# Mutating a nanobody against a Pseudomonas DNA helicase

The surface this nanobody covers is a patch of strands and neighboring loops on a DNA helicase from Pseudomonas sp. 8BK, whose sequence here may represent a single domain. All structures and outcomes below come from computer prediction, not measurement.

Target: MINMLDGVDEHEISGLGLVRVGDEVVHPKFGNGKVIKIQTPNEETTMINIEFSGYDSKWLIAEFANLTLQNSVQ

Starting nanobody: QVQLVESGGGLVQAGGSLRLSCAASGSTSGIITMGWYRQAPGKQREVVATSFGPSIINYADSVKGRFTISRDNDKNTVDLQMNNLKPEDTADYYCRAVVVRDYYLLIQYWGQGTQVTVSS

Computed backbone of the complex, before any changes:
Amino acid sequence: MINMLDGVDEHEISGLGLVRVGDEVVHPKFGNGKVIKIQTPNEETTMINIEFSGYDSKWLIAEFANLTLQNSVQ
Amino acid sequence: QVQLVESGGGLVQAGGSLRLSCAASGSTSGIITMGWYRQAPGKQREVVATSFGPSIINYADSVKGRFTISRDNDKNTVDLQMNNLKPEDTADYYCRAVVVRDYYLLIQYWGQGTQVTVSS
Repeated sequence: MINMLDGVDEHEISGLGLVRVGDEVVHPKFGNGKVIKIQTPNEETTMINIEFSGYDSKWLIAEFANLTLQNSVQ
Repeated sequence: QVQLVESGGGLVQAGGSLRLSCAASGSTSGIITMGWYRQAPGKQREVVATSFGPSIINYADSVKGRFTISRDNDKNTVDLQMNNLKPEDTADYYCRAVVVRDYYLLIQYWGQGTQVTVSS
């Protein structure tokens, strides 16, 4: 699914599993963060917007960012 | 750092055409997305057309069939050919580029904008 105009509420991400908007993640450099938005420009690439404590929100390529999924929202 | 410079805006009568151009300079390796956005007075900025990589192009419904985006990755330019212009297309038009840094970090850059005015 390719969606450059709107985000999706959840997406299965290679190496990370199923990620939903609102989930908590950890980045090795930026620390703890909350998923705000997920976009899927092609089938291999997931762009993910994460609000990290002490930073403005950041857009990352989820497959390359070395994220760890914490507790998922229900 | 990436700088984006738009050109080609101006005053045109309804039914006319304009071609906008955006040139990226600076640290342009790693640009993955270029696109055009617009903002009319009193409205939120909206997407007009985007190009992700060489083949994925999206248009807003309001411009499909009238506008064409084209991208030259060798020159780091993105153009917007606007045909059959309508007064509703009057807006400031902004170029946007998204760059990948450190393999995974996405950073966006905006141009200063170019005004398009379509008179009836």

Numbering is sequential along each chain, with no antibody scheme. Mutations are always in the binder, and each design is compared with the working design, the best so far.

## Design 1: I56M+Y104T

Problem: Suppose I56M+Y104T were present. Would the nanobody be a poorer binder?

Solution: Yes, a much poorer one is predicted, with no reliable placement. Ile56 in CDR2 only grazes target Pro41 and Asn42. Tyr104 in CDR3 hydrogen-bonds to target His27, rests against His27, Leu60, Phe64 and Ala65, and pairs backbones with Ile61. Losing its ring may be costly, but the mutations are not separated here.

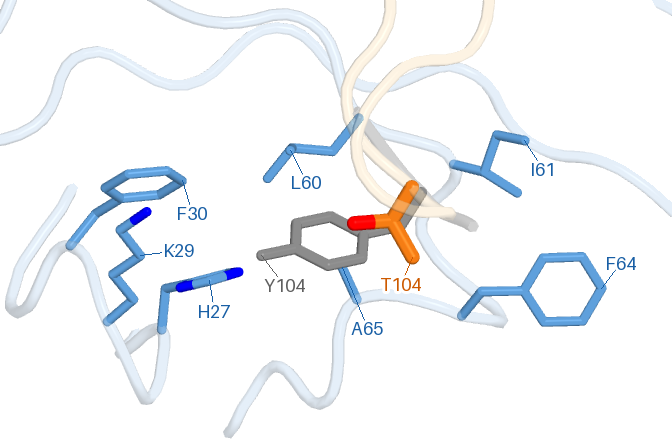
Y104T near target His27, Leu60 and Phe64, with the old side chain gray, the new one orange and target residues blue. Dashes in these pictures mark polar contacts in a single prediction; the discussion ignores those that don't recur across predictions.

## Design 2: Q108F

Problem: Does the Q108F variant lose or gain affinity?

Solution: Neither, by prediction. Gln108 in CDR3 has no lasting contact, while phenylalanine meets target Trp59. The aromatic contact brings no clear benefit, and the mutation is not kept.

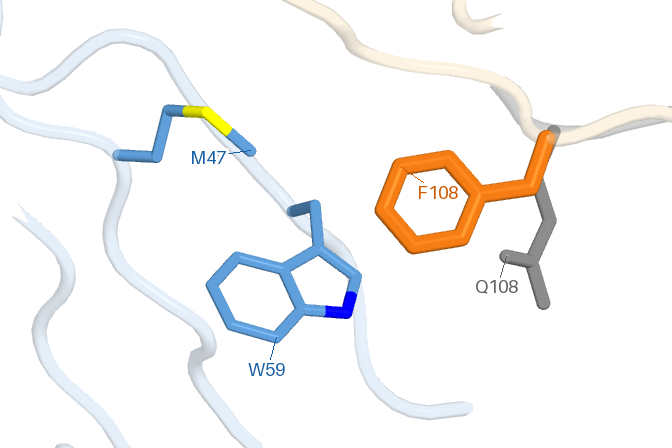
Q108F beside target Met47 and Trp59.

## Design 3: Y104T

Problem: Would you expect Y104T alone to loosen the hold?

Solution: Yes, the predicted hold loosens greatly, leaving no dependable pose. This mutation is enough to account for design 1. Short, branched threonine presumably cannot span target His27, Leu60, Phe64 and Ala65 as the ring does.

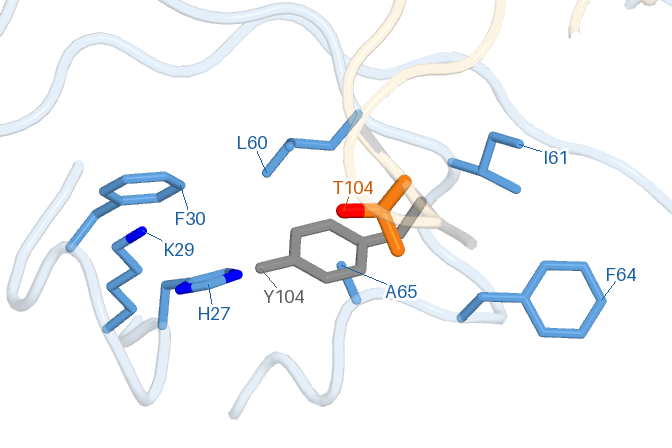
Y104T among target His27, Leu60, Phe64 and Ala65.

## Design 4: Y103I+L105F

Problem: What does Y103I+L105F do to the interaction?

Solution: It sharply loosens the modelled interaction, and the pose becomes uncertain. In CDR3, Tyr103 skims target Ile61 and Phe64, and Leu105 lies against Lys58. Added branching or a bulky ring beside Tyr104 could disturb the loop.

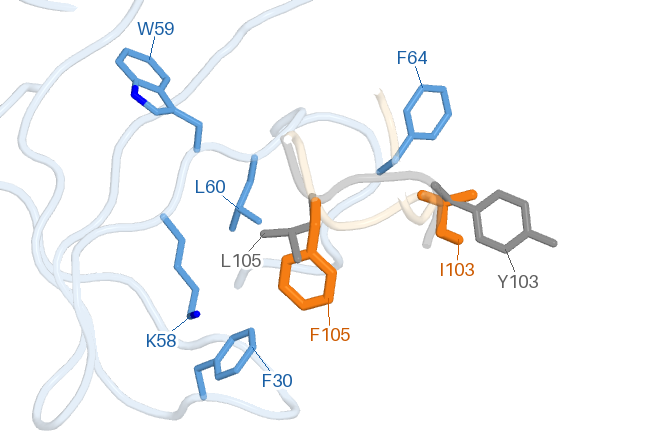
Y103I+L105F near target Lys58, Leu60 and Phe64.

## Design 5: V100F+L106V

Problem: With V100F+L106V, would this be a poorer binder?

Solution: Yes, far poorer in the prediction, which finds no trustworthy pose. In CDR3, Val100 touches target Ile61, while Leu106 nestles among Met47, Trp59, Leu60 and Ile61 and pairs backbones with Trp59. Phenylalanine may crowd the first site, or valine underfill the second.

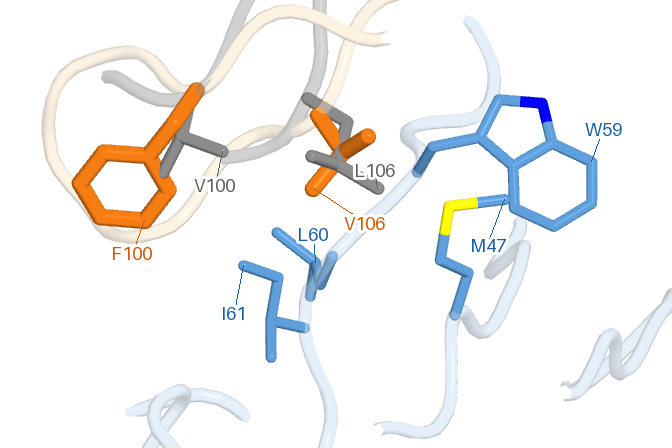
V100F+L106V beside target Met47, Trp59 and Ile61.

## Design 6: N58W+L106T

Problem: Could you tell me whether N58W+L106T loses or gains affinity?

Solution: It loses much predicted affinity and cannot be placed reliably. Binder Asn58 in CDR2 has no stable contact to lose. Threonine puts a small polar group at Leu106's greasy site, a plausible cause, though the bulky tryptophan may contribute.

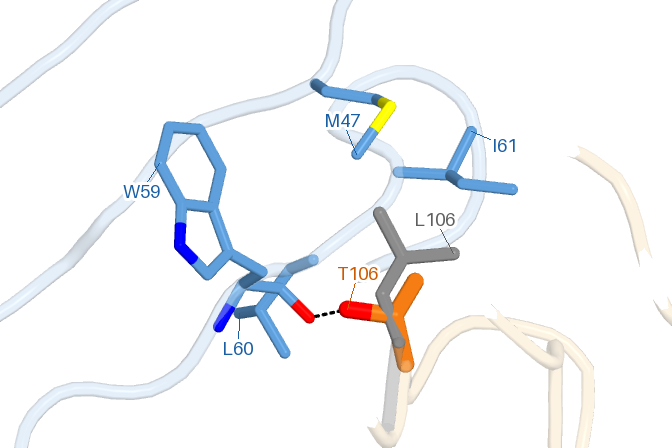
L106T near target Met47, Trp59, Leu60 and Ile61.

## Design 7: V100L+L106V

Problem: Would you expect V100L+L106V to loosen the hold?

Solution: Yes, the computed hold is far looser and the pose unresolved. A milder replacement for Val100, next to target Ile61, fares like design 5. Suspicion falls on the shared L106V, without proof.

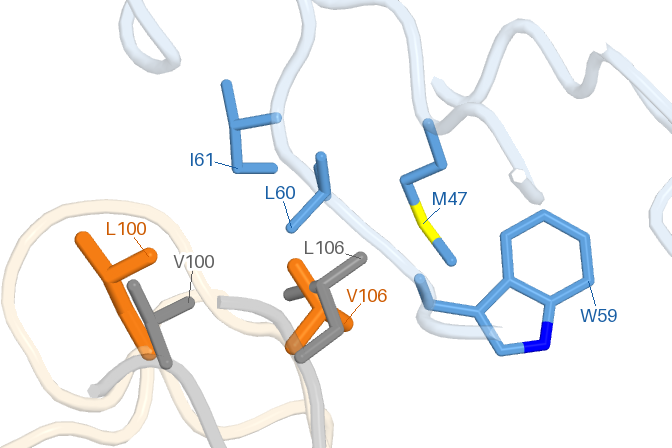
V100L+L106V beside target Met47, Trp59 and Ile61.

## Design 8: P54G+Y104F

Problem: Say what P54G+Y104F does to the interaction.

Solution: It loosens the predicted interaction, less severely than Y104T, though the pose is again uncertain. Phenylalanine retains the ring but lacks a hydroxyl to offer target His27. Pro54 makes no regular contact, yet glycine could slacken CDR2, so either may be responsible.

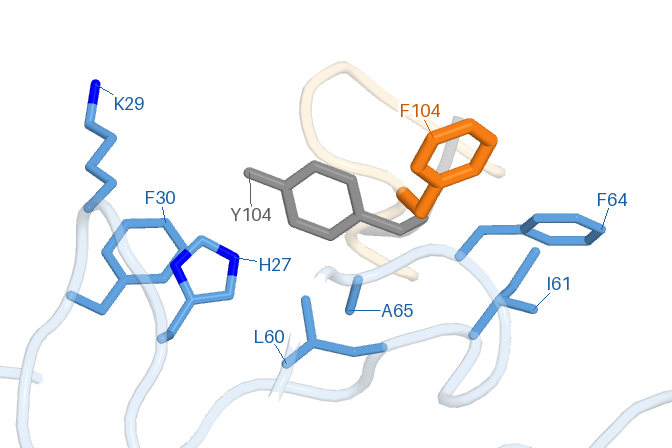
Y104F among target His27, Leu60, Phe64 and Ala65.

## Design 9: I56T+Y103G

Problem: Suppose I56T+Y103G were present. Would binding be poorer?

Solution: No, it is predicted to be better, and this becomes the working design. Position 56 still only brushes target Pro41 and Asn42, as 103 does Ile61 and Phe64. Elsewhere, binder Tyr37 and Arg96 gain hydrogen bonds to the target's Met1 backbone, and Phe52 reaches Met47. Glycine may let CDR3 settle, or threonine may better suit an exposed edge.

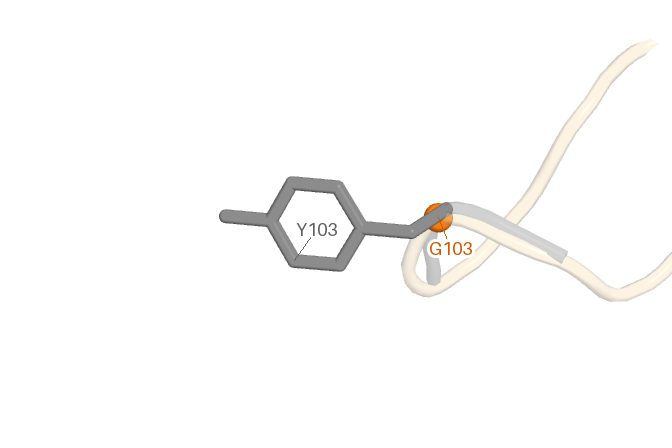
Y103G, with no target residue near enough to draw.

## Design 10: T50V+L106V

Problem: Does the T50V+L106V variant lose or gain affinity?

Solution: It loses heavily in predicted affinity. Position 50 in CDR2 keeps touching target Met4. Val106 retains the Trp59 backbone bond and most neighbors but loses Met47, suggesting insufficient reach, although T50V is also present. The contacts gained in design 9 vanish.

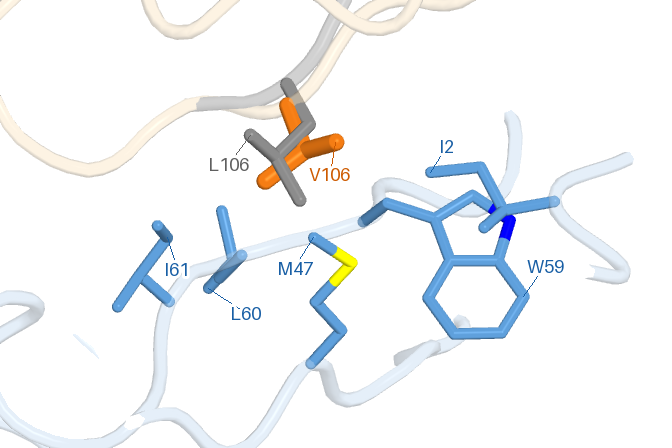
L106V near target Ile2, Met47, Trp59 and Ile61.

## Design 11: V98I+Q108F

Problem: Would you expect V98I+Q108F to loosen the hold?

Solution: No, the modelled hold tightens, and both mutations join the working design. The pose shifts, giving up design 9's added contacts. Position 98 in CDR3 moves from target Ile2 to Met47, and 108 trades glancing contact with Met1 and Ile2 for Met47 and Trp59. Fuller hydrophobic cover probably helps. Q108F alone was neutral in an earlier background, so the credit stays with the pair.

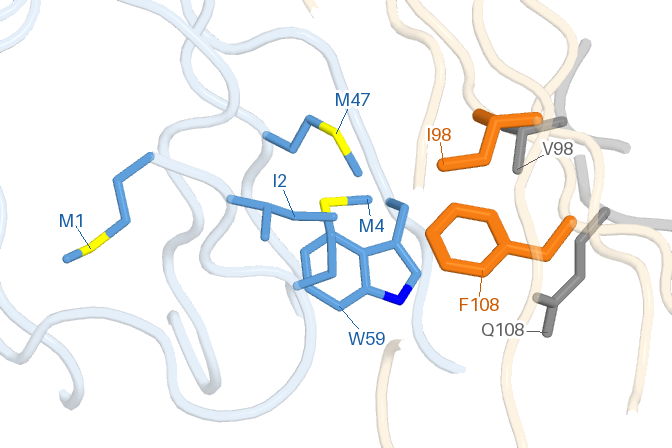
V98I+Q108F near target Ile2, Met47 and Trp59.

## Design 12: L105M+L106I

Problem: What does L105M+L106I do to the interaction?

Solution: It loosens the predicted interaction. Met105 leaves target Lys58 for Phe30 and Leu60, while Ile106 retains all of leucine's partners. The lost Lys58 contact or isoleucine's different branching could be the cost.

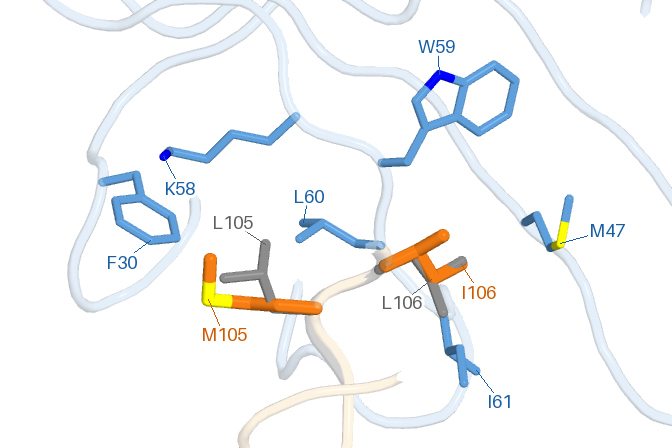
L105M+L106I beside target Phe30, Met47, Lys58 and Leu60.

## Design 13: V100I+Y104M

Problem: With V100I+Y104M, would this be a poorer binder?

Solution: Yes, the prediction is poorer. Ile100 only skims target Ile61 and Phe64. Met104 keeps Phe64, Ala65 and the Ile61 backbone bond but loses His27 and Leu60, although binder Leu105 picks up Leu60. Tyr104 has no His27 hydrogen bond in this working design, so any cost at 104 probably reflects the missing ring.

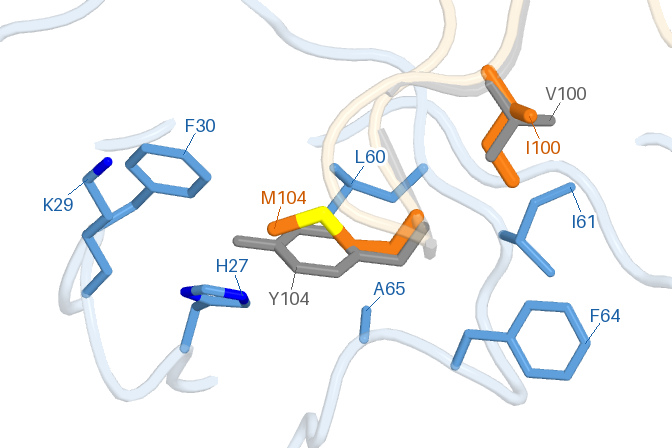
V100I+Y104M near target His27, Leu60, Ile61 and Phe64.

## Design 14: I98K+F108L

Problem: Could you tell me whether I98K+F108L loses or gains affinity?

Solution: It suffers a large predicted loss. Lys98 still touches target Met47 and adds a hydrogen bond to Gln39, while Leu108 keeps Trp59 but loses Met47. Binder Phe52 and Asn58 newly meet target Met4 and Leu5, respectively. These gains apparently cannot offset a charge beside a greasy patch, thinner cover over it, or both.

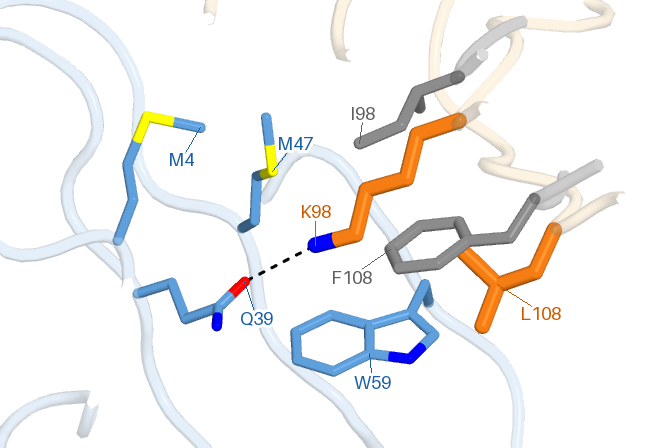
I98K+F108L near target Gln39, Met47 and Trp59.

## Design 15: L105N

Problem: Would you expect L105N to loosen the hold?

Solution: Yes, the computed hold loosens. Asparagine loses target Lys58 and merely grazes Trp59 and Leu60. Leucine's nonpolar shape probably suits the carbon stretch of that lysine better.

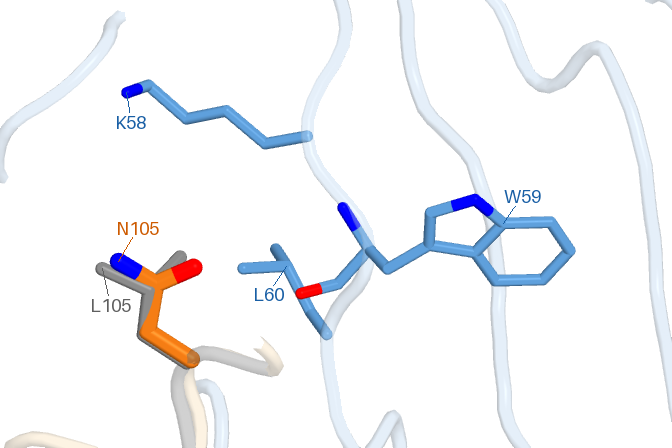
L105N beside target Lys58, Trp59 and Leu60.

## Design 16: T33S

Problem: Say what T33S does to the interaction.

Solution: It tightens the predicted interaction and enters the working design. Neither residue at this CDR1 position touches the target consistently, so contacts do not explain the gain.

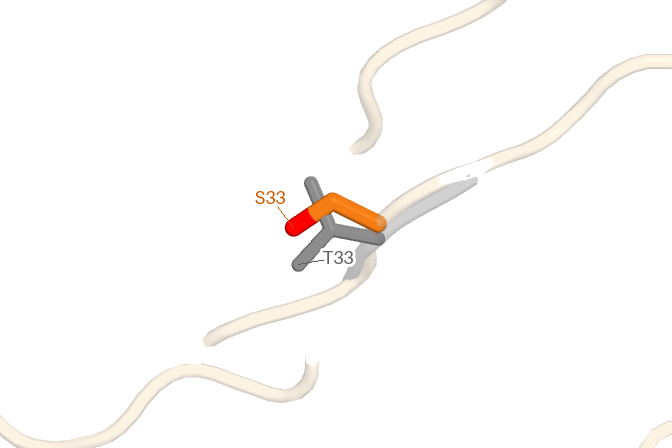
T33S, with no target residue within drawing range.

## Design 17: T50S

Problem: Suppose T50S were present. Would binding be poorer?

Solution: No, it is predicted to be about as good, and Thr50 stays. Both residues only brush target Met4, so the methyl group seems to matter little.

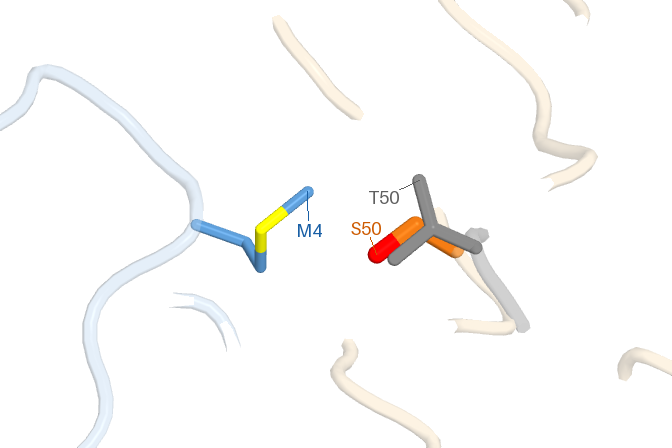
T50S beside target Met4.

## The resulting nanobody

The best design carries T33S+I56T+V98I+Y103G+Q108F. It is predicted to bind far better than the start, with a confidently modelled interface.

Final nanobody: QVQLVESGGGLVQAGGSLRLSCAASGSTSGIISMGWYRQAPGKQREVVATSFGPSTINYADSVKGRFTISRDNDKNTVDLQMNNLKPEDTADYYCRAIVVRDGYLLIFYWGQGTQVTVSS

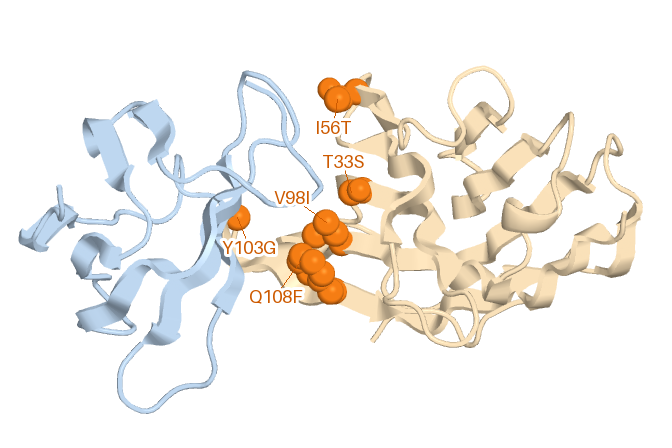
The final complex, target pale blue and binder pale orange, with mutated side chains as orange spheres.

## What this target wants

The predictions favor a hydrophobic CDR3 laid along the target strand from Lys58 to Ile61, with backbone hydrogen bonds from binder positions 104 and 106. They favor tyrosine at 104 to span target His27, Leu60, Phe64 and Ala65, leucine at 105 against Lys58, and leucine at 106 to reach Met47. Binder Ile98 and Phe108 together extend the cover over target Met47 and Trp59, and Val100 meets Ile61.

At the edge, binder Phe52 lies across target Pro41, Asn42, Thr45 and Met47, Thr56 meets Asn42, and framework Val47 meets Leu5. Small residues at binder positions 33, 56 and 103 accompany predicted gains, for uncertain reasons.

The predictions discourage threonine at 104 and asparagine at 105. On the evidence of paired mutations, they also discourage shortening Leu106 or combining a charge at 98 with a smaller residue at 108.